User: The target is a periplasmic divalent cation tolerance protein from Paracoccaceae, possibly just one domain of it.

Target: MTPVRILLNCPDRETARALAASLLDAGLVACANIYPEIESHYVWQGARQVESEVPLALKSRADLLPEIERMVRELHPYDVPPLVAQHLDFAHRPFADWIAEMTGGAGA

Starting 92-residue minibinder: NEALARRLPVLLLLIRILKRKLREARREGAGPSKIRRVKQQLRKVLRAYFRNLHRYRHHHHHHHHHHHHHHHDDEEEEEEEEQHHHHHHRRQ

What is the site like?

Reply: It combines helical target residues, including E14, T15, A18, E74 and L75, with loop residues such as D12, P77 and Y78, and E51 on a strand. The binder meets it with its first two helices. All structures and binding outcomes here are computed, not measured.

User: Does I17A with H84Y cost us any binding?

Reply: Yes, a loss is predicted, so the starting design remains the incumbent. Alanine still touches target E14, and position 84 has no stable contact either way. The pose shifts and binder R7 leaves target L75, but neither edit can be blamed alone.

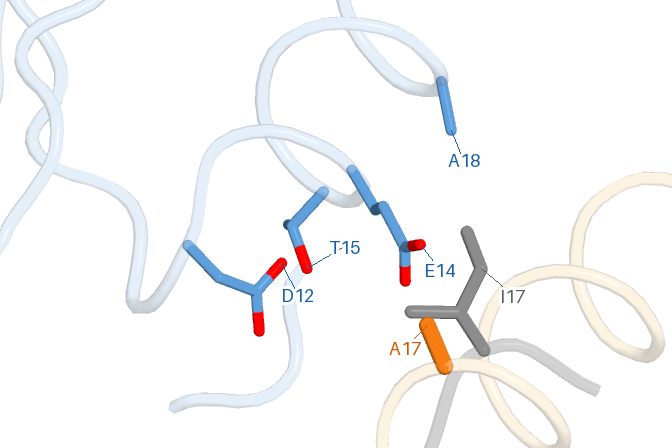
I17A near target D12, E14, T15 and A18, with the old side chain gray, the new one orange and target residues blue. Dashes in these pictures mark polar contacts in a single prediction; a bond that most other predictions lack is treated as absent in the text.

User: Can I order V10A with L18T without worrying about losing binding?

Reply: Yes, predicted binding improves, and this becomes the incumbent. In the first helix, A10 keeps target L75 but gives up S22, while T18 only grazes target P77, where leucine rested. Binder K21 gains a hydrogen bond to the target's P11 backbone, though other contacts go. Smaller side chains may let the helix settle better.

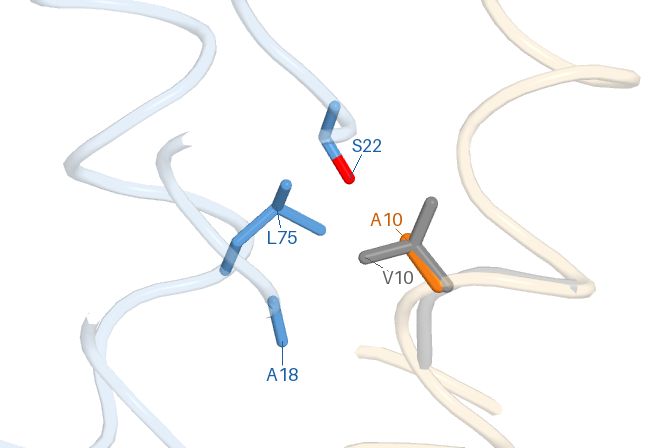
V10A beside target A18, S22 and L75.

User: Suppose someone swapped in L11A, L14K and K21H. Would that be an upgrade?

Reply: No, a large predicted downgrade, with no reliable pose. Binder L11 lay against target L75, L14 against T15, A18 and L75, and K21 formed a salt bridge with D12. Shrinking one leucine, charging the other and weakening that ion pair could each hurt.

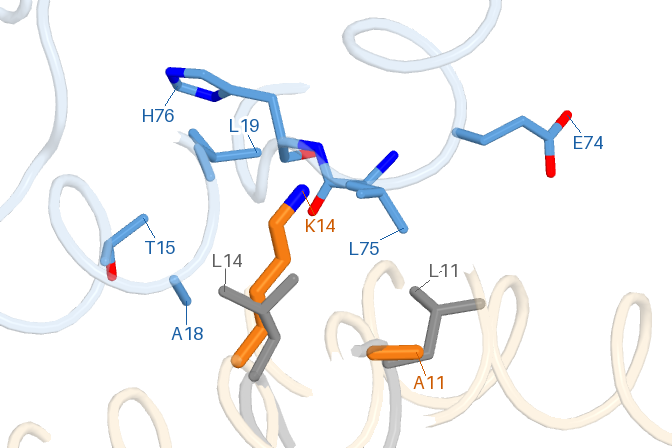
L14K and L11A laid onto the earlier pose, near target T15, A18 and L75.

User: Is the L14V, R90K variant worth synthesizing for tighter binding?

Reply: Probably not; predicted binding looks unchanged, so the incumbent stays. Valine trades target T15, A18 and L75 for P77, and the lysine in the binder's loop loses arginine's contact with target Y78. A smaller nonpolar residue seems tolerable at 14.

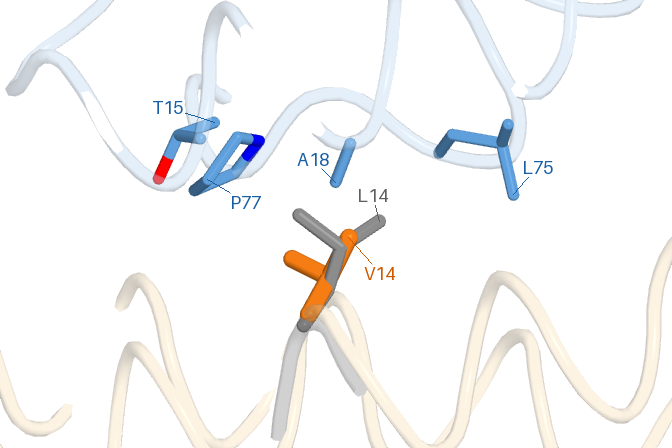
L14V among target T15, A18, L75 and P77.

User: Is the R6H, R7F, I17E variant predicted to be the better binder?

Reply: No, it is predicted far worse, in a different pose. These first-helix positions lose their respective contacts with target A26, E74 and E14. Glutamate at 17 might repel target E14, and losing both arginines may matter near an acidic surface.

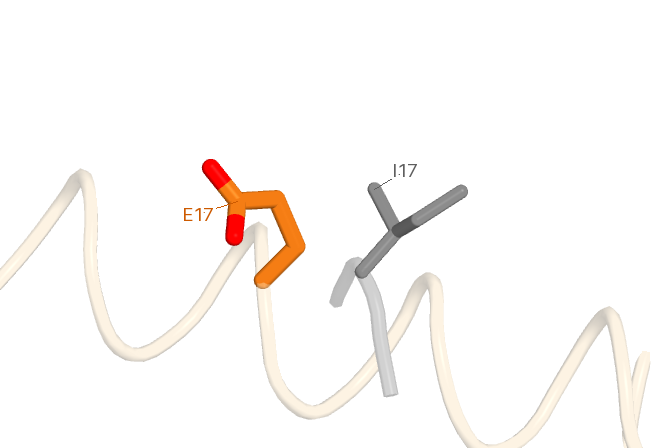
I17E with the old binder laid onto the new pose, and no target residue close enough to draw.

User: Do L14I, I17A and K21R cost us anything?

Reply: No, they gain predicted binding and make the new incumbent. The pose shifts, and I14 reaches target P77 while keeping T15, A18 and L75. A17 still meets target E14. R21 keeps the salt bridge to target D12 and lies against P11 instead of hydrogen bonding to it. The branched isoleucine may fit this patch better, but the credit is shared. I17A was also in a losing design, so context seems to matter.

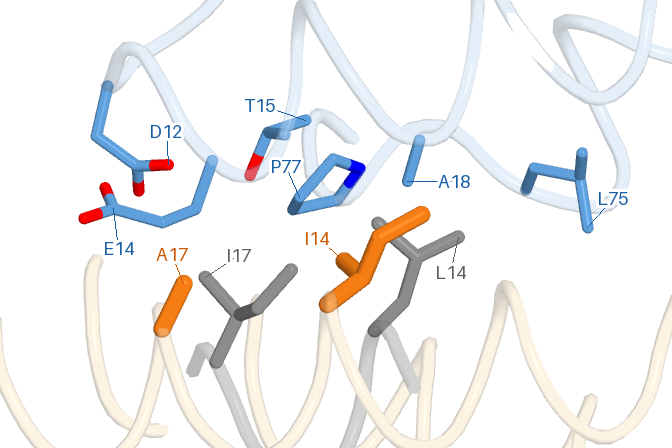
L14I and I17A with target D12, E14, T15, A18, L75 and P77.

User: Can I safely order L13I, S33A and E82Q?

Reply: Yes, predicted binding holds steady, and the incumbent stays. In the first helix, I13 keeps target A18 and adds E14. Position 33 loses a faint touch on target W44, and 82 has no lasting contact before or after.

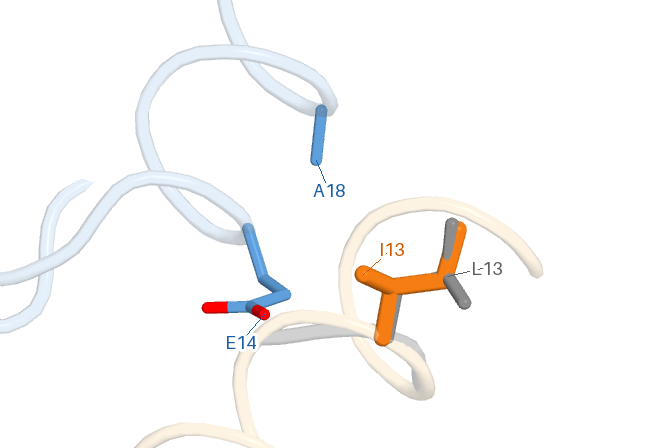
L13I beside target E14 and A18.

User: Would L13I with E75A be an upgrade?

Reply: No, more of a wash in the predictions. Isoleucine rests on target A18 as leucine does, and position 75, in the binder's third helix, stays off the interface.

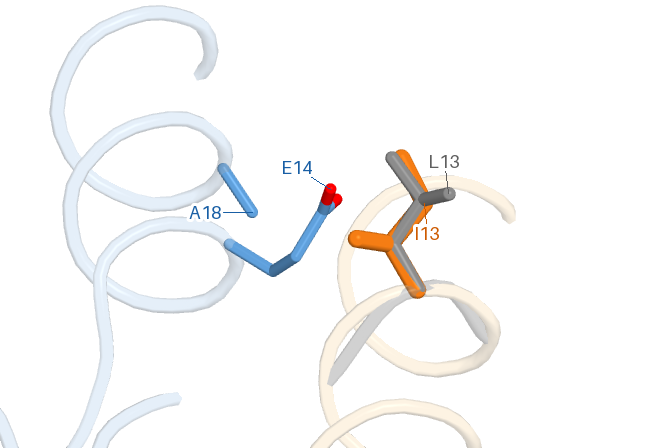
L13I near target E14 and A18.

User: Is L13I with L46V and H61R worth making?

Reply: Probably not; modelled binding is about the same. The contact with target A18 persists, and neither second-helix position engages the target, before or after.

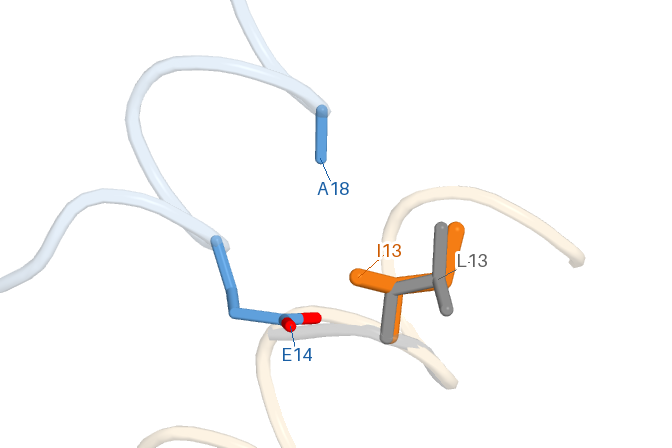
L13I shown with target E14 and A18.

User: Is K44E with A48Y predicted to bind better?

Reply: No, it is predicted far worse, and the pose changes. In the second helix, K44 hydrogen bonds to the backbone of target R73, H76 and Y78; glutamate cannot donate such bonds and loses them all. A48 only brushed target E74, and tyrosine makes no stable contact. Its bulk may contribute too.

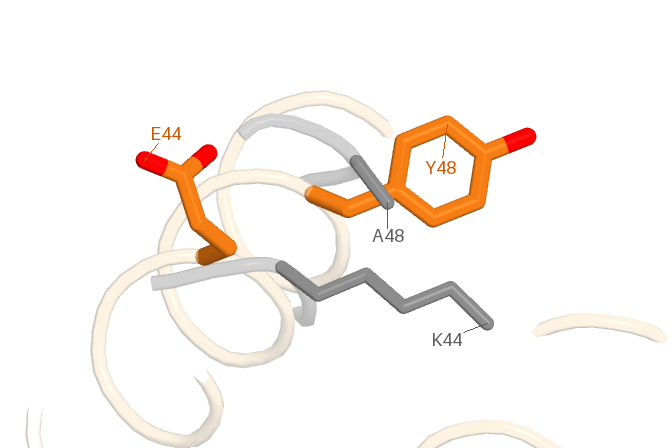
K44E and A48Y with the old binder laid onto the new pose, and no target residue close enough to draw.

User: Do E2R, R26Q and H63N cost any binding?

Reply: No, predicted binding holds, and the incumbent stays. None of these positions has a lasting target contact in either form. Binder Q40 gains a hydrogen bond to target D79, without evident benefit.

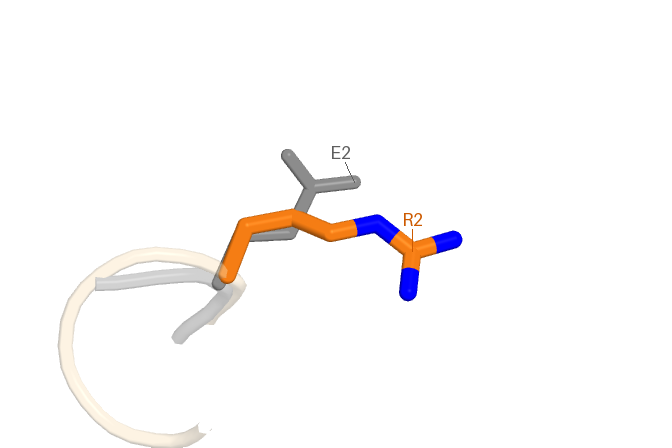
E2R, with no target residue close enough to draw.

User: Can I order A3M with L46V without losing binding?

Reply: Yes, binding is expected to hold, though not improve. The longer methionine reaches target A26 from the start of the first helix, perhaps too peripheral a contact to matter. Position 46 remains uninvolved.

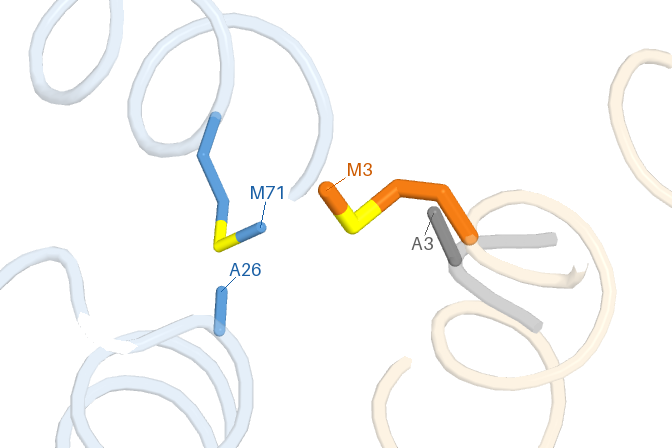
A3M near target A26 and M71.

User: Suppose someone swapped in L13I and D73Q. Is that an upgrade?

Reply: No, the prediction is a wash. I13 again touches target A18, and binder position 73 stays clear of the target. Binder K44 adds a contact with target P77, to no apparent effect.

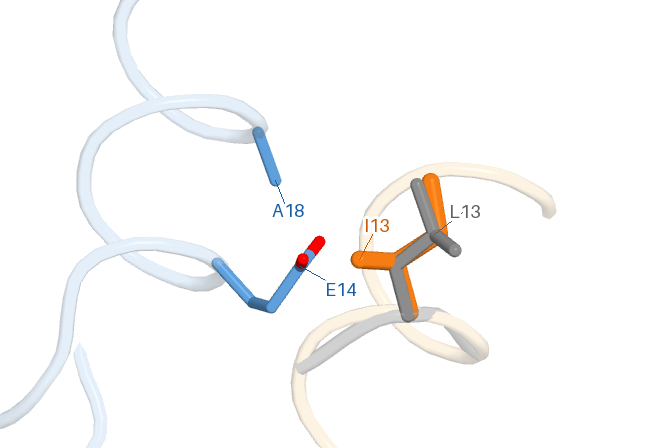
L13I alongside target E14 and A18.

User: Is R6M with S33N worth synthesizing for tighter binding?

Reply: Probably not; computed binding looks unchanged. Methionine lies against target D25 as arginine did, suggesting this contact needs no charge. Position 33 loses its slight contact with target W44.

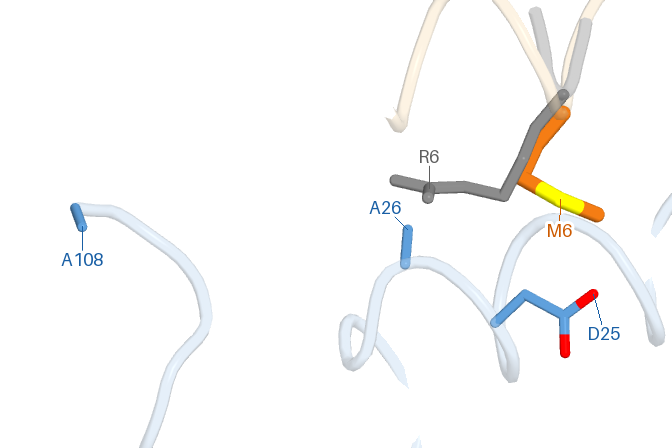
R6M near target D25, A26 and A108.

User: Is H69R with R90E predicted to be better?

Reply: No, it is predicted comparable. Both sit in binder loops with no stable target contact in the incumbent or the variant, which may be why even a charge reversal is tolerated.

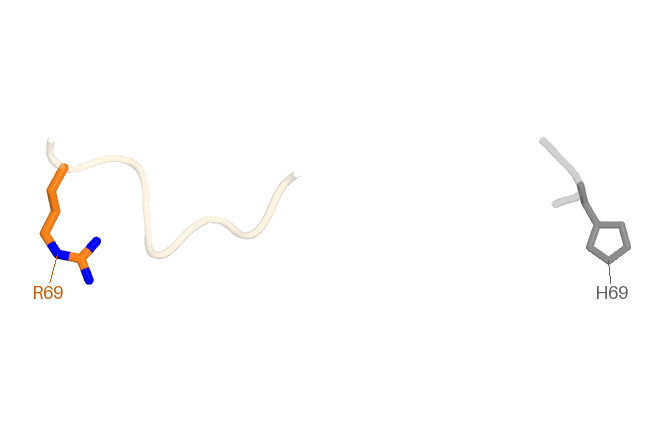
H69R with the old binder laid onto the new pose, and no target residue close enough to draw.

User: Do L11G, R21K and K34E cost us anything?

Reply: Yes, a large loss is predicted, with a different pose. Position 11 loses target L75, 21 loses P11 and D12, and 34 loses its salt bridge to E51. Earlier incumbents carried K21, so the likelier causes are glycine, which removes a nonpolar side chain and can loosen a helix, and glutamate, which could repel target E51.

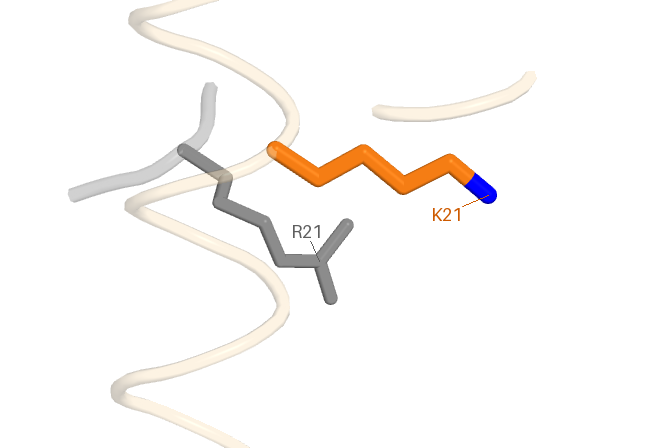
R21K with the old binder laid onto the new pose, and no target residue close enough to draw.

User: Which design comes out best overall?

Reply: The one carrying V10A, L14I, I17A, L18T and K21R. It is predicted to bind far better than the start, with a confidently modelled interface.

Final design: NEALARRLPALLLIIRATKRRLREARREGAGPSKIRRVKQQLRKVLRAYFRNLHRYRHHHHHHHHHHHHHHHDDEEEEEEEEQHHHHHHRRQ

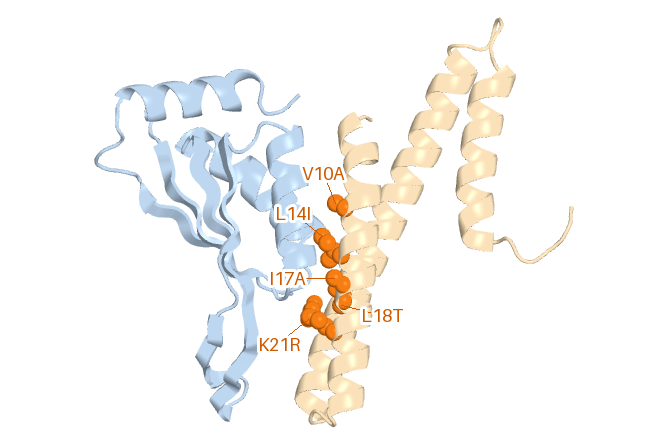
The whole final complex, with the target pale blue, the binder pale orange and side chains that differ from the start as orange spheres.

User: So what does this target want from a binder?

Reply: The predictions favor a nonpolar center ringed by positive charge. Binder L11 covers target L75, I14 spans T15, A18, L75 and P77, and V45 and Q41 also meet P77. Leucine or isoleucine serves at 13, and the best design has small residues at 10, 17 and 18.

Around that center, binder R20 pairs with target E14, R21 with D12, K34 and R37 with E51, and R51 with E74, which also hydrogen bonds to binder N52. Binder K44 donates hydrogen bonds to the target backbone. Several of these positions are never varied, so their roles rest on modelled contacts alone.

The predictions argue against acidic residues at binder positions 17, 34 and 44, a charge at 14, and stripping the side chain at 11, although each appears only alongside other edits. Changes at the fringe or away from the interface mostly leave predicted binding where it is.